# Nanobody mutants against UPF0102 protein DDZ73_16365

The target is UPF0102 protein DDZ73_16365 from Pseudomonadota: MKRRPPGSHHWSEDIAAEFLQRQGLVLLLRNYRSRTGEIDLIMIDGQTLVFIEVKQRRDSQFGRPEEAVSRAKQAKLRRTAASYLQRHDRLQSRPCRFDVVAITGSPHAPDCRWIQNAFH

The starting nanobody, numbered sequentially rather than by an antibody scheme, is: EVQLVESGGGLVQPGRSLTLSCAASGFTYSDDASGWYRQAPGKQRELVAAIFLDVTTYADSVKGRFTISRDNAKNSIYLQMNSLRPEDTALYYCARGVRRHGITPTVWGQGTQVTVSS

The predicted pose of the binder on its target:
């Protein structure tokens, strides 16, 4: 399974954003970057701030264990989310969570799996 | 039930300005997340600008030229678009997370066309 470099715009991120918007989330920002890393999507679900990792996968049968975000990546995402929150005092008291969207297939026939609260 | 109505689109020359408005009909909260999104033919809908709890964000392509704002008294959000370019041509939608019975569905407007041509 291959991920694109941080900071590049990947078709799977566009698909994930559109999918989540259809589920009722409001997109605030794509590709937030800080010294500690990058967050693919930042969205609002109700009043909850959602930090989203988009993963491109091969197949749904392989996807359940491989849909997990590694502990090293989780730590990077937590630090990067903290950086975002430190820049925005008004958001620090809001509930937040980390979600994963796993995408298989092609841009024309994508399959999206949304894992809410994928890690803490 | 909340409906969103966009207005302010039109045909303008490059370098000119437009202000888009999005008025909500029905009850909303001042801290609802809201944004402007645009879609050009054959492309995916993209973020233009968003606002949540006075935090504003912008797509890189519009930063410094576009400004999102909110007027709670008029239950509206706005997009001030300055220095318009042909690549800003798109159907512009507003969207708002709206609280209803413990759930917060996103409501979308019908879209307003902005065409920038010389």
């Amino acid at each position: 399974m291959k991920r694109r470099p941080p900071g590049s715009h990947h078709w799977s991120e566009d698909i994930a954003a559109e999918f989540l918007q259809r589920q009722g989330l409001v997109l605030l920002l794509r590709n937030y970057r800080s010294r500690t890393g990058e967050i693919d999507l930042i969205m609002i679900d109700g009043q909850t701030l959602v930090f989203i990792e988009v993963k491109q996968r091969r197949d749904s049968q392989f996807g359940r264990p491989e849909e997990a975000v590694s502990r090293a990546k989780q730590a990077k995402l937590r630090r990067t989310a903290a950086s975002y929150l430190q820049r925005h005092d008004r958001l620090q008291s809001r509930p937040c969570r980390f979600d994963v969207v796993a995408i298989t297939g092609s841009p024309h026939a994508p399959d999206c799996r949304w894992i809410q609260n994928a890690f803490h | 039930e909340v409906q969103l109505v966009e207005s302010g689109g039109g045909l303008v020359q490059p370098g000119r300005s437009l202000t888009l408005s999005c008025a909500a009909s029905g009850f909303t909260y001042s801290d609802d997340a809201s944004g402007w999104y645009r879609q050009a033919p054959g492309k995916q809908r993209e973020l233009v600008a968003a606002i949540f709890l006075d935090v504003t964000t912008y797509a890189d392509s519009v930063k410094g030229r576009f400004t999102i704002s909110r007027d709670n008294a008029k239950n509206s959000i706005y997009l001030q678009m300055n220095s318009l370019r042909p690549e800003d041509t798109a159907l512009y939608y507003c969207a708002r997370g709206v609280r209803r019975h413990g759930i917060t569905p996103t409501v979308w407007g019908q879209g307003t066309q902005v065409t920038v041509s010389s």

Every effect described here comes from comparing predicted interfaces, so structures and outcomes alike are computed, not measured.

## CDR1 and its neighbouring loops

Q: What do Asp32Ser and Ala33Pro, both in CDR1, do to the starting nanobody?

A: The mutant ranks far worse and is set aside. In the starting design, Ala33 rests against the target's Val26 and Ile44, while Asp32 only grazes target Gln47. The mutant cannot be placed reliably on the target. Proline may distort the backbone beside this hydrophobic patch, but its effect cannot be separated from that of serine.

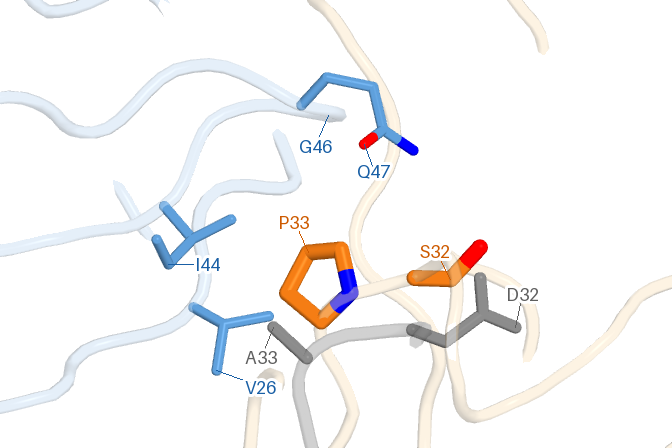
Asp32Ser and Ala33Pro, with old side chains in gray, new ones in orange, and target Val26, Ile44, Gly46 and Gln47 in blue. In every panel, a dashed line is a polar contact in that particular model; the description keeps to bonds found in a majority of the models.

Q: How does the starting design respond to Asp31Ser in CDR1 with Pro105Glu in CDR3?

A: The pair is predicted to boost binding, and both mutations are kept. Whereas Asp31 hardly reaches target Gln47, Ser31 hydrogen-bonds to it through backbone and side chain. Position 105 just brushes target Gly24 either way. Elsewhere, binder Tyr37 gains a hydrogen bond to target Gln21, and binder Thr104 shifts from target Gly46 to Gly24. The new bonds plausibly explain the gain, though neither mutation is tested alone here.

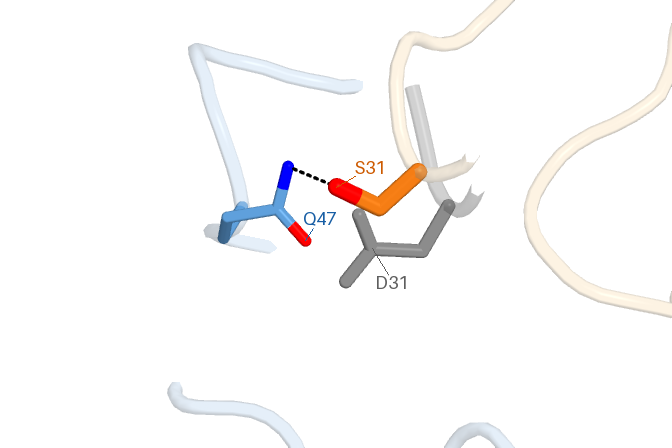
Asp31Ser beside the target's Gln47.

Q: What happens when Leu53Val and Val55Ala shorten two CDR2 side chains?

A: This mutant ranks worse than the best design so far and is dropped. Leu53 lies against target Arg94, whereas Val53 meets Arg90 and Leu91. Ala55 keeps valine's target partners, His88 and Leu91, but probably buries less nonpolar surface. Farther away, binder Ser31 loses its backbone bond, and framework residues Gln44 and Trp108 lose touch with target Asp14 and Gln21, respectively.

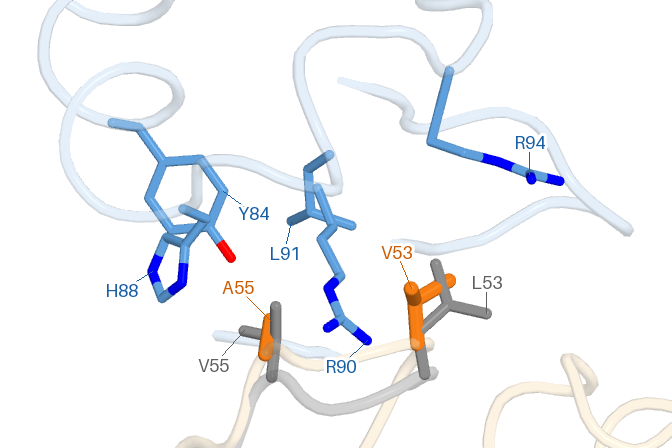
Leu53Val and Val55Ala among target Tyr84, His88, Arg90, Leu91 and Arg94.

Q: What is the effect of Ser31Asp alone in CDR1, with Glu105 still in place?

A: It is expected to reduce affinity sharply, so Ser31 stays. The complex in which serine hydrogen-bonds to target Gln47 gives way to one with no dependable placement. Since the starting nanobody also has Asp31, the trouble may lie in combining it with another negative charge at Glu105.

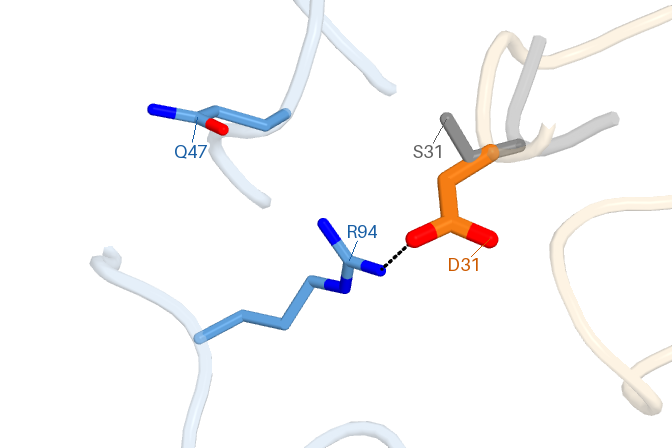
Ser31Asp near the target's Gln47 and Arg94.

## Along CDR3

Q: How does Thr106Ile, late in CDR3, fare?

A: It ranks better and becomes the best design so far. Thr106 touches target Gly24 and hydrogen-bonds to the backbone of Gln21, Gly24 and Leu25. Ile106 gives up those bonds but packs against all three residues and Val26 as well. The broader nonpolar contact seems to outweigh both that sacrifice and other binder losses: Ser31's backbone bond, Thr104's contact with target Gly24 and Trp108's with target Gln21.

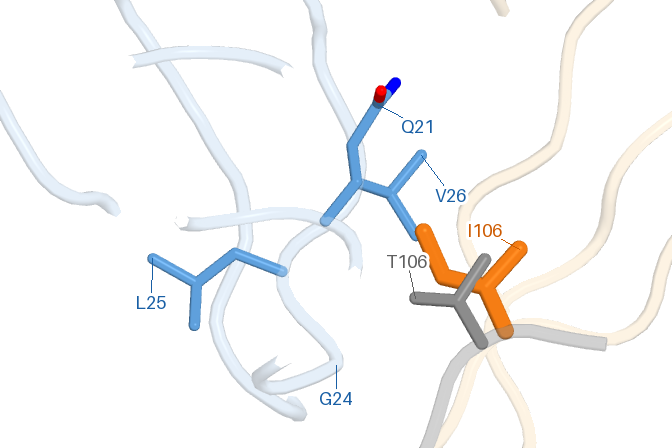
Thr106Ile against target Gln21, Gly24, Leu25 and Val26.

Q: Does His101Gly, in the middle of CDR3, make a difference?

A: It is predicted to be harmless, but brings no gain and is not kept. Neither histidine nor glycine holds a lasting contact with the target, which probably explains why the side chain is dispensable.

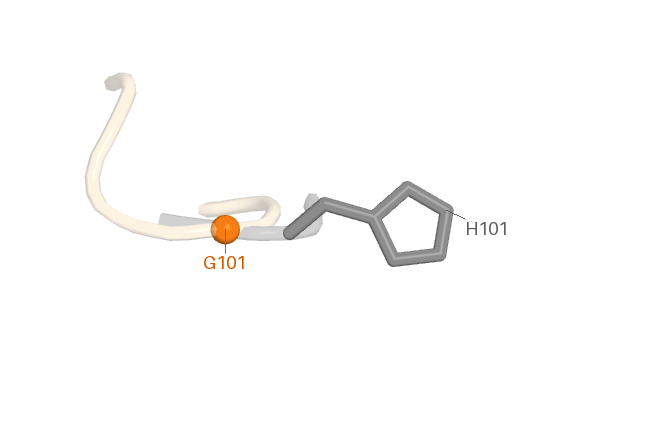
His101Gly, with no target residue near enough to draw.

## Around position 57 in CDR2

Q: What follows from Ser31Leu in CDR1 together with Thr57Leu in CDR2?

A: The combination is expected to hurt badly and is discarded. Ser31 hydrogen-bonds to target Gln47, and Thr57 bonds to the backbone of target Leu28 while packing against Leu28 and Leu29. The mutant has no trustworthy binding mode. Leucine adds bulk and removes a hydroxyl at both sites, so either could be responsible.

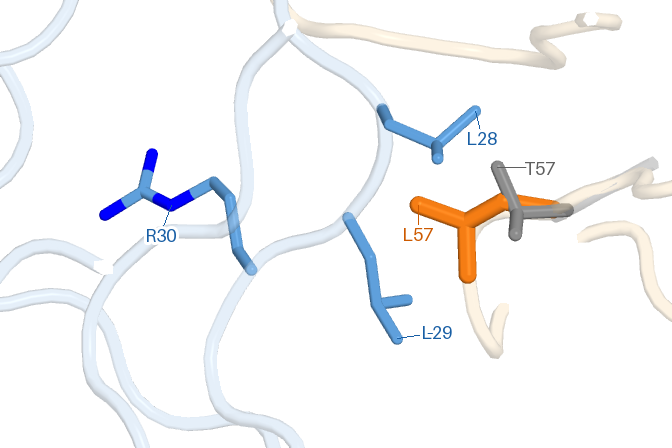
Thr57Leu laid onto the earlier design's pose, near target Leu28, Leu29 and Arg30.

Q: What about Val55Ile and Thr57Pro, both in CDR2?

A: This mutant ranks far worse and is not retained. Val55 sits against target His88 and Leu91, and Thr57 against Leu28 and Leu29, but the mutant's position is too uncertain to assign new contacts. Isoleucine might crowd its site, or proline, which cannot donate a hydrogen bond, might loosen the link to the target backbone.

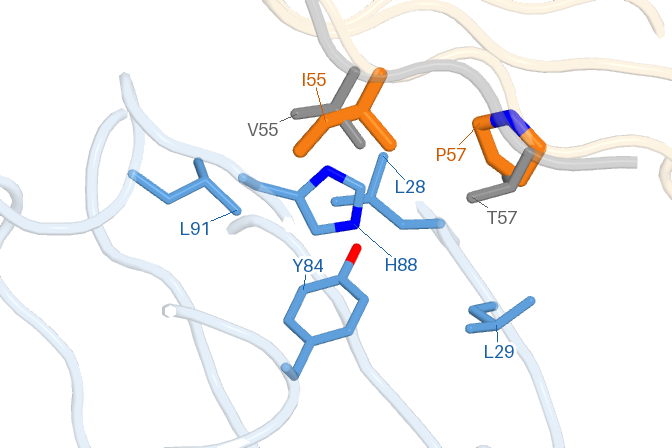
Val55Ile and Thr57Pro with target Leu28, Leu29, Tyr84, His88 and Leu91.

Q: How does Thr57Asn compare on its own?

A: It ranks about level with the best design so far, and Thr57 stays. Asn57 no longer packs against target Leu28, yet preserves the bond to its backbone and the contact with Leu29. Binder Thr104 also regains target Gly24. Another small polar residue can apparently do threonine's job.

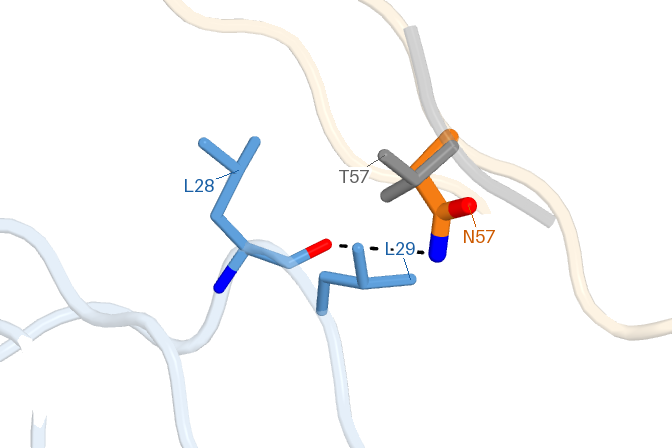
Thr57Asn beside target Leu28 and Leu29.

## Around target residues 45 to 47

Q: What results from pairing Val55Thr in CDR2 with Thr104Ser in CDR3?

A: Predicted binding is essentially unchanged, and neither mutation is adopted. Thr55, similar in shape to valine, still meets target His88 and Leu91. Ser104 trades threonine's contact with target Gly46 for one with Gly24 and a hydrogen bond to Asp45. Binder Arg99 gains a salt bridge to that aspartate and Ser31 recovers its backbone bond, while Thr57 loses target Leu29. The added polar contacts may only repay the cost of displacing water.

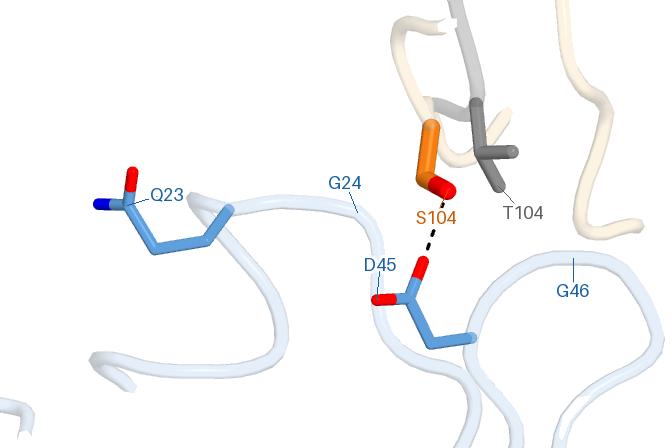
Thr104Ser among target Gln23, Gly24, Asp45 and Gly46.

Q: What does Ser31Asp in CDR1 do when joined by Glu105Arg in CDR3?

A: Together they are expected to enhance affinity, and both carry forward. Asp31 hydrogen-bonds to target Gln47 as serine does, and Arg105, like glutamate, only skims target Gly24. The new contacts come from binder Arg99, which settles against target Gly46 and Gln47. Ser31Asp ranks far worse alongside Glu105 and Thr106, so its effect evidently depends on context. Reversing the charge at 105 may offset the aspartate, although no direct contact shows this.

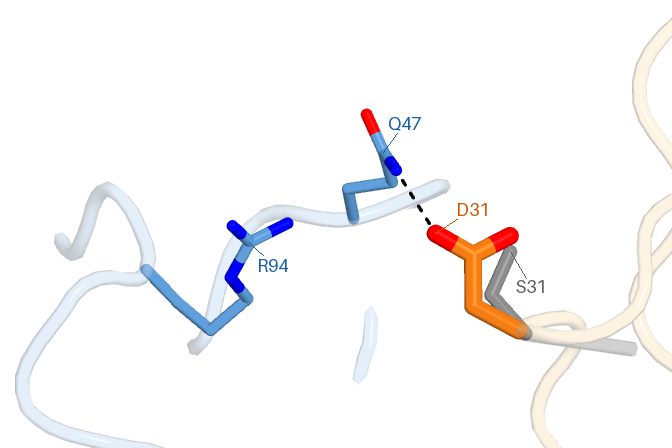
Ser31Asp with target Gln47 and Arg94 nearby.

## The CDR2 face and accompanying loop positions

Q: How do Asp31Leu in CDR1 and Asp54Trp in CDR2 affect the design?

A: They are predicted to be very harmful, so both aspartates remain. Asp31 bonds to target Gln47 and Asp54 lies against target Arg90, whereas the mutant finds no convincing fit. Leucine's side chain cannot hydrogen-bond, and tryptophan replaces a negative charge beside arginine with a bulky ring. Either change could matter.

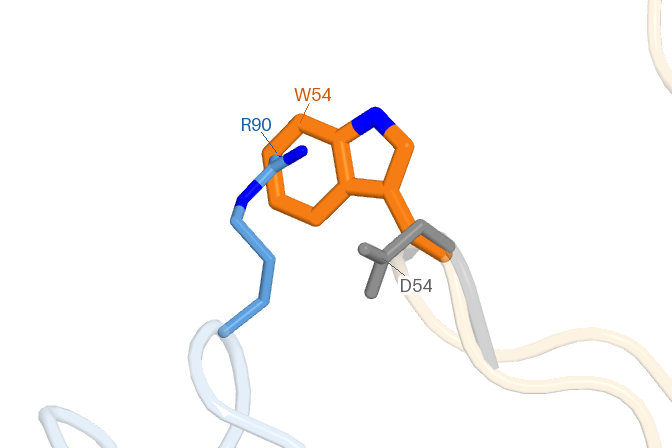
Asp54Trp laid onto the earlier design's pose, next to target Arg90.

Q: Where does a mutant with Phe52Trp in CDR2 and Ile106Arg in CDR3 rank?

A: It ranks far worse and is dropped. Phe52 nestles among target Ile44, Leu91 and Arg94, and Ile106 covers the target patch around Val26. No reliable complex emerges for the mutant. Tryptophan may be too large for the first site, and arginine may bring an unwelcome charge to the second.

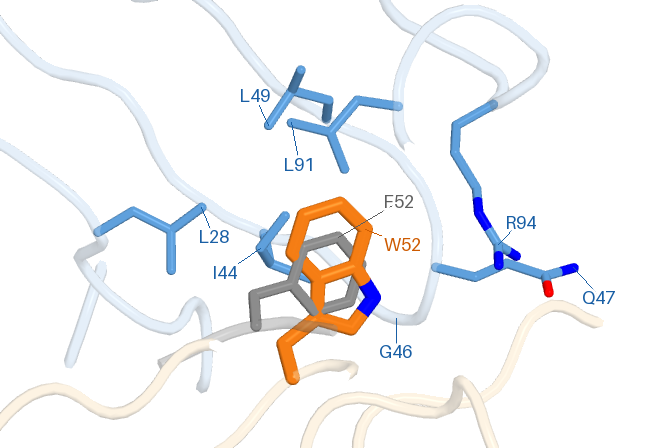
Phe52Trp amid target residues including Leu28, Ile44, Leu91 and Arg94.

Q: And Phe52Leu, combined with Arg99Trp in CDR3?

A: These mutations are predicted to diminish binding greatly, and neither is kept. They remove the ring that meets target Ile44, Leu91 and Arg94 and the arginine lying along target Gly46 and Gln47, leaving the docking uncertain. Both mutants at position 52 are consistent with a site that suits phenylalanine, but each carries a second mutation.

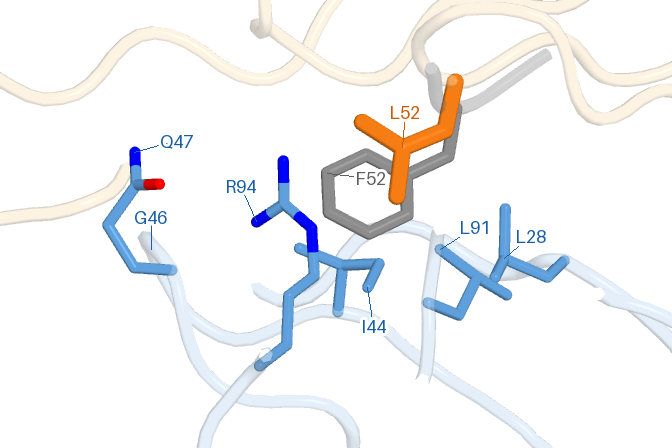
Phe52Leu facing target residues including Leu28, Ile44, Leu91 and Arg94.

Q: What comes of Val55Ile in CDR2 plus Arg99Asn in CDR3?

A: The pair is expected to reduce affinity substantially and is rejected. Ile55 retains valine's contacts with target His88 and Leu91, but the shorter Asn99 loses arginine's hold on target Gly46 and Gln47. Binder Asp31 also loses its bond to Gln47, while Asp54 gains a salt bridge to target Arg90. A looser grip on the Gln47 loop is a plausible cause, though isoleucine may contribute.

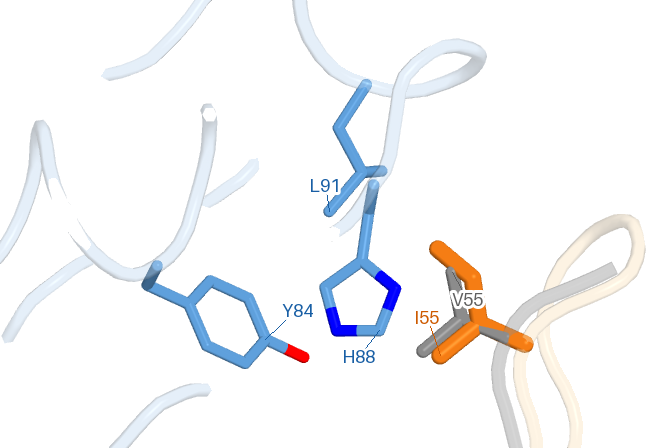
Val55Ile beside target Tyr84, His88 and Leu91.

Q: What does the single mutation Ala50Tyr do at the start of CDR2?

A: It is expected to hurt severely, so alanine stays. The methyl group of Ala50 sits directly against target Leu28, and with tyrosine the nanobody has no well-defined placement. Most likely there is no room for a ring.

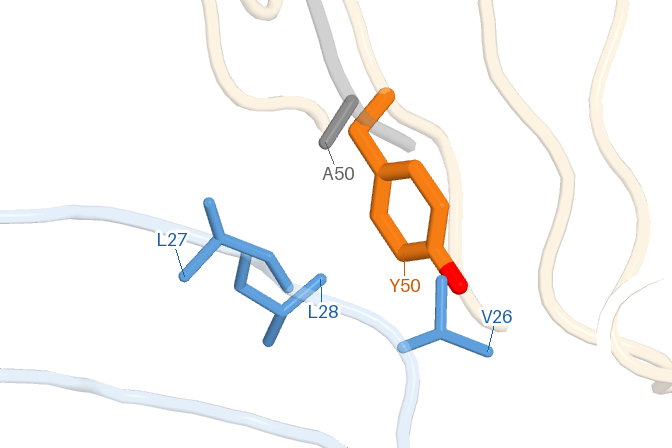
Ala50Tyr next to target Val26, Leu27 and Leu28.

Q: How does Thr57Pro in CDR2 fare alongside Val98Tyr in CDR3?

A: The pair is predicted to be harmless, ranking about the same, and is not carried forward. Pro57 still packs against target Leu28 and Leu29 without threonine's bond to the backbone, and binder Asp31 loses its bond to target Gln47. Neither residue at 98 steadily touches the target. Both bonds thus seem dispensable here, which shifts suspicion toward isoleucine in the earlier Val55Ile and Thr57Pro mutant.

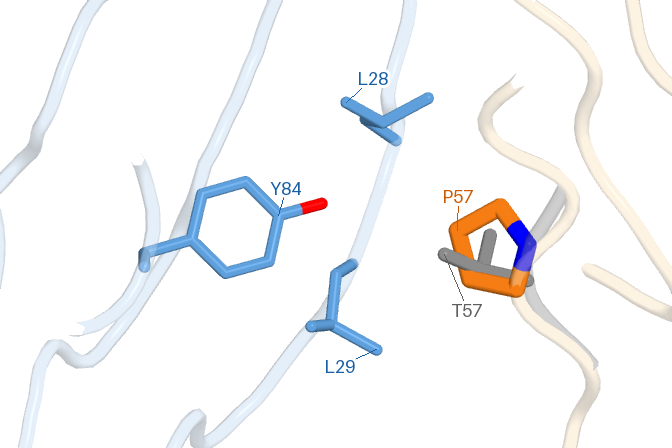
Thr57Pro with target Leu28, Leu29 and Tyr84.

## Small residues near target Val26

Q: What is the outcome of Gly97Arg at the base of CDR3?

A: The mutant ranks far worse, and glycine is retained. Gly97 makes only glancing contact with target Val26, and the arginine version cannot be docked with confidence. A long, charged side chain may crowd this spot, or the loop may need glycine's flexibility.

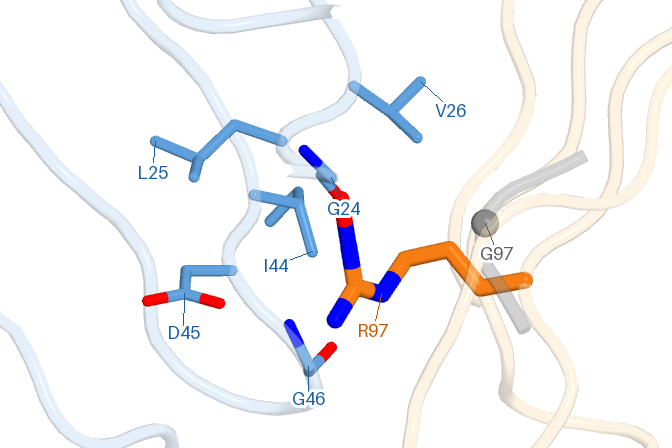
Gly97Arg among target Gly24, Leu25, Val26, Ile44, Asp45 and Gly46.

Q: How does Ser34Leu in CDR1 compare?

A: It is predicted to be harmful and is not kept. Ser34 scarcely touches target Val26, and Leu34 makes no persistent target contact, so the contacts do not explain the drop.

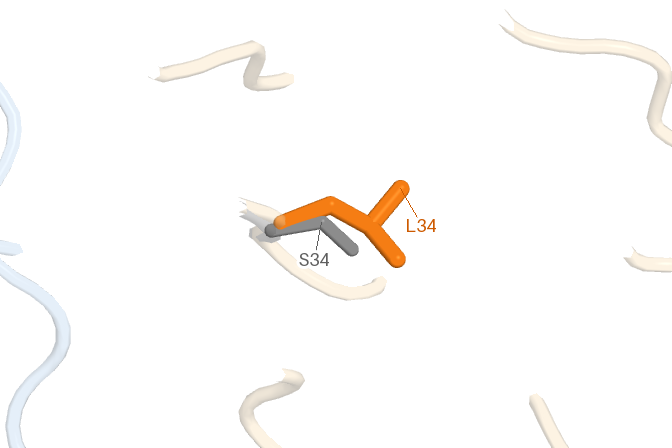
Ser34Leu, with no target residue close enough to show.

## The whole interface

The best design overall ranks far better than the start. It differs by Pro105Arg and Thr106Ile, since position 31 has returned to aspartate.

Its sequence is: EVQLVESGGGLVQPGRSLTLSCAASGFTYSDDASGWYRQAPGKQRELVAAIFLDVTTYADSVKGRFTISRDNAKNSIYLQMNSLRPEDTALYYCARGVRRHGITRIVWGQGTQVTVSS

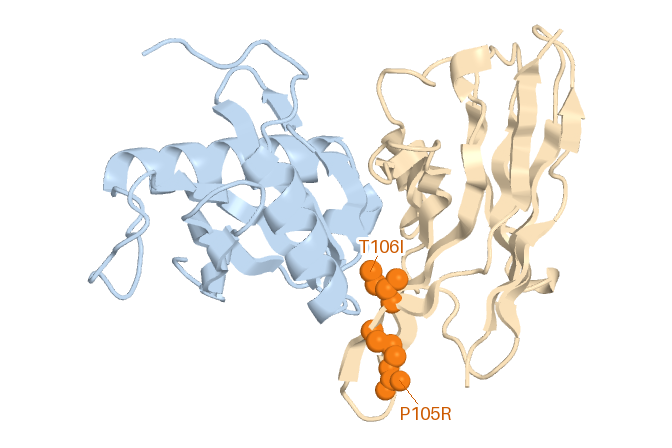
The final complex, with the target pale blue, the binder pale orange, and the side chains from Pro105Arg and Thr106Ile as orange spheres.

The predictions favor close nonpolar packing against the target's strands. Binder Ala33, Leu47, Ala50 and Phe52 cover target Val26, Leu27, Leu28 and Ile44, and hydrophobic Ile106 extends that cover toward target Gln21. In CDR2, Leu53, Asp54 and a valine-sized residue at 55 meet the target stretch from His88 to Arg94.

Around this core, they favor polar binder residues: Tyr37 by target Gln21, and Arg99 and a hydrogen-bonding residue at 31 by target Gln47. Aspartate serves at 31 in the company of Arg105 and Ile106. Binder positions 57 and 101 allow some variation.

The predictions argue against bulky side chains at binder positions 34, 50 and 97, and against pairing Asp31 with Glu105. Double mutants also suggest, less firmly, avoiding proline at 33, leucine at 31, isoleucine at 55, arginine at 106 and replacement of Phe52 or Arg99.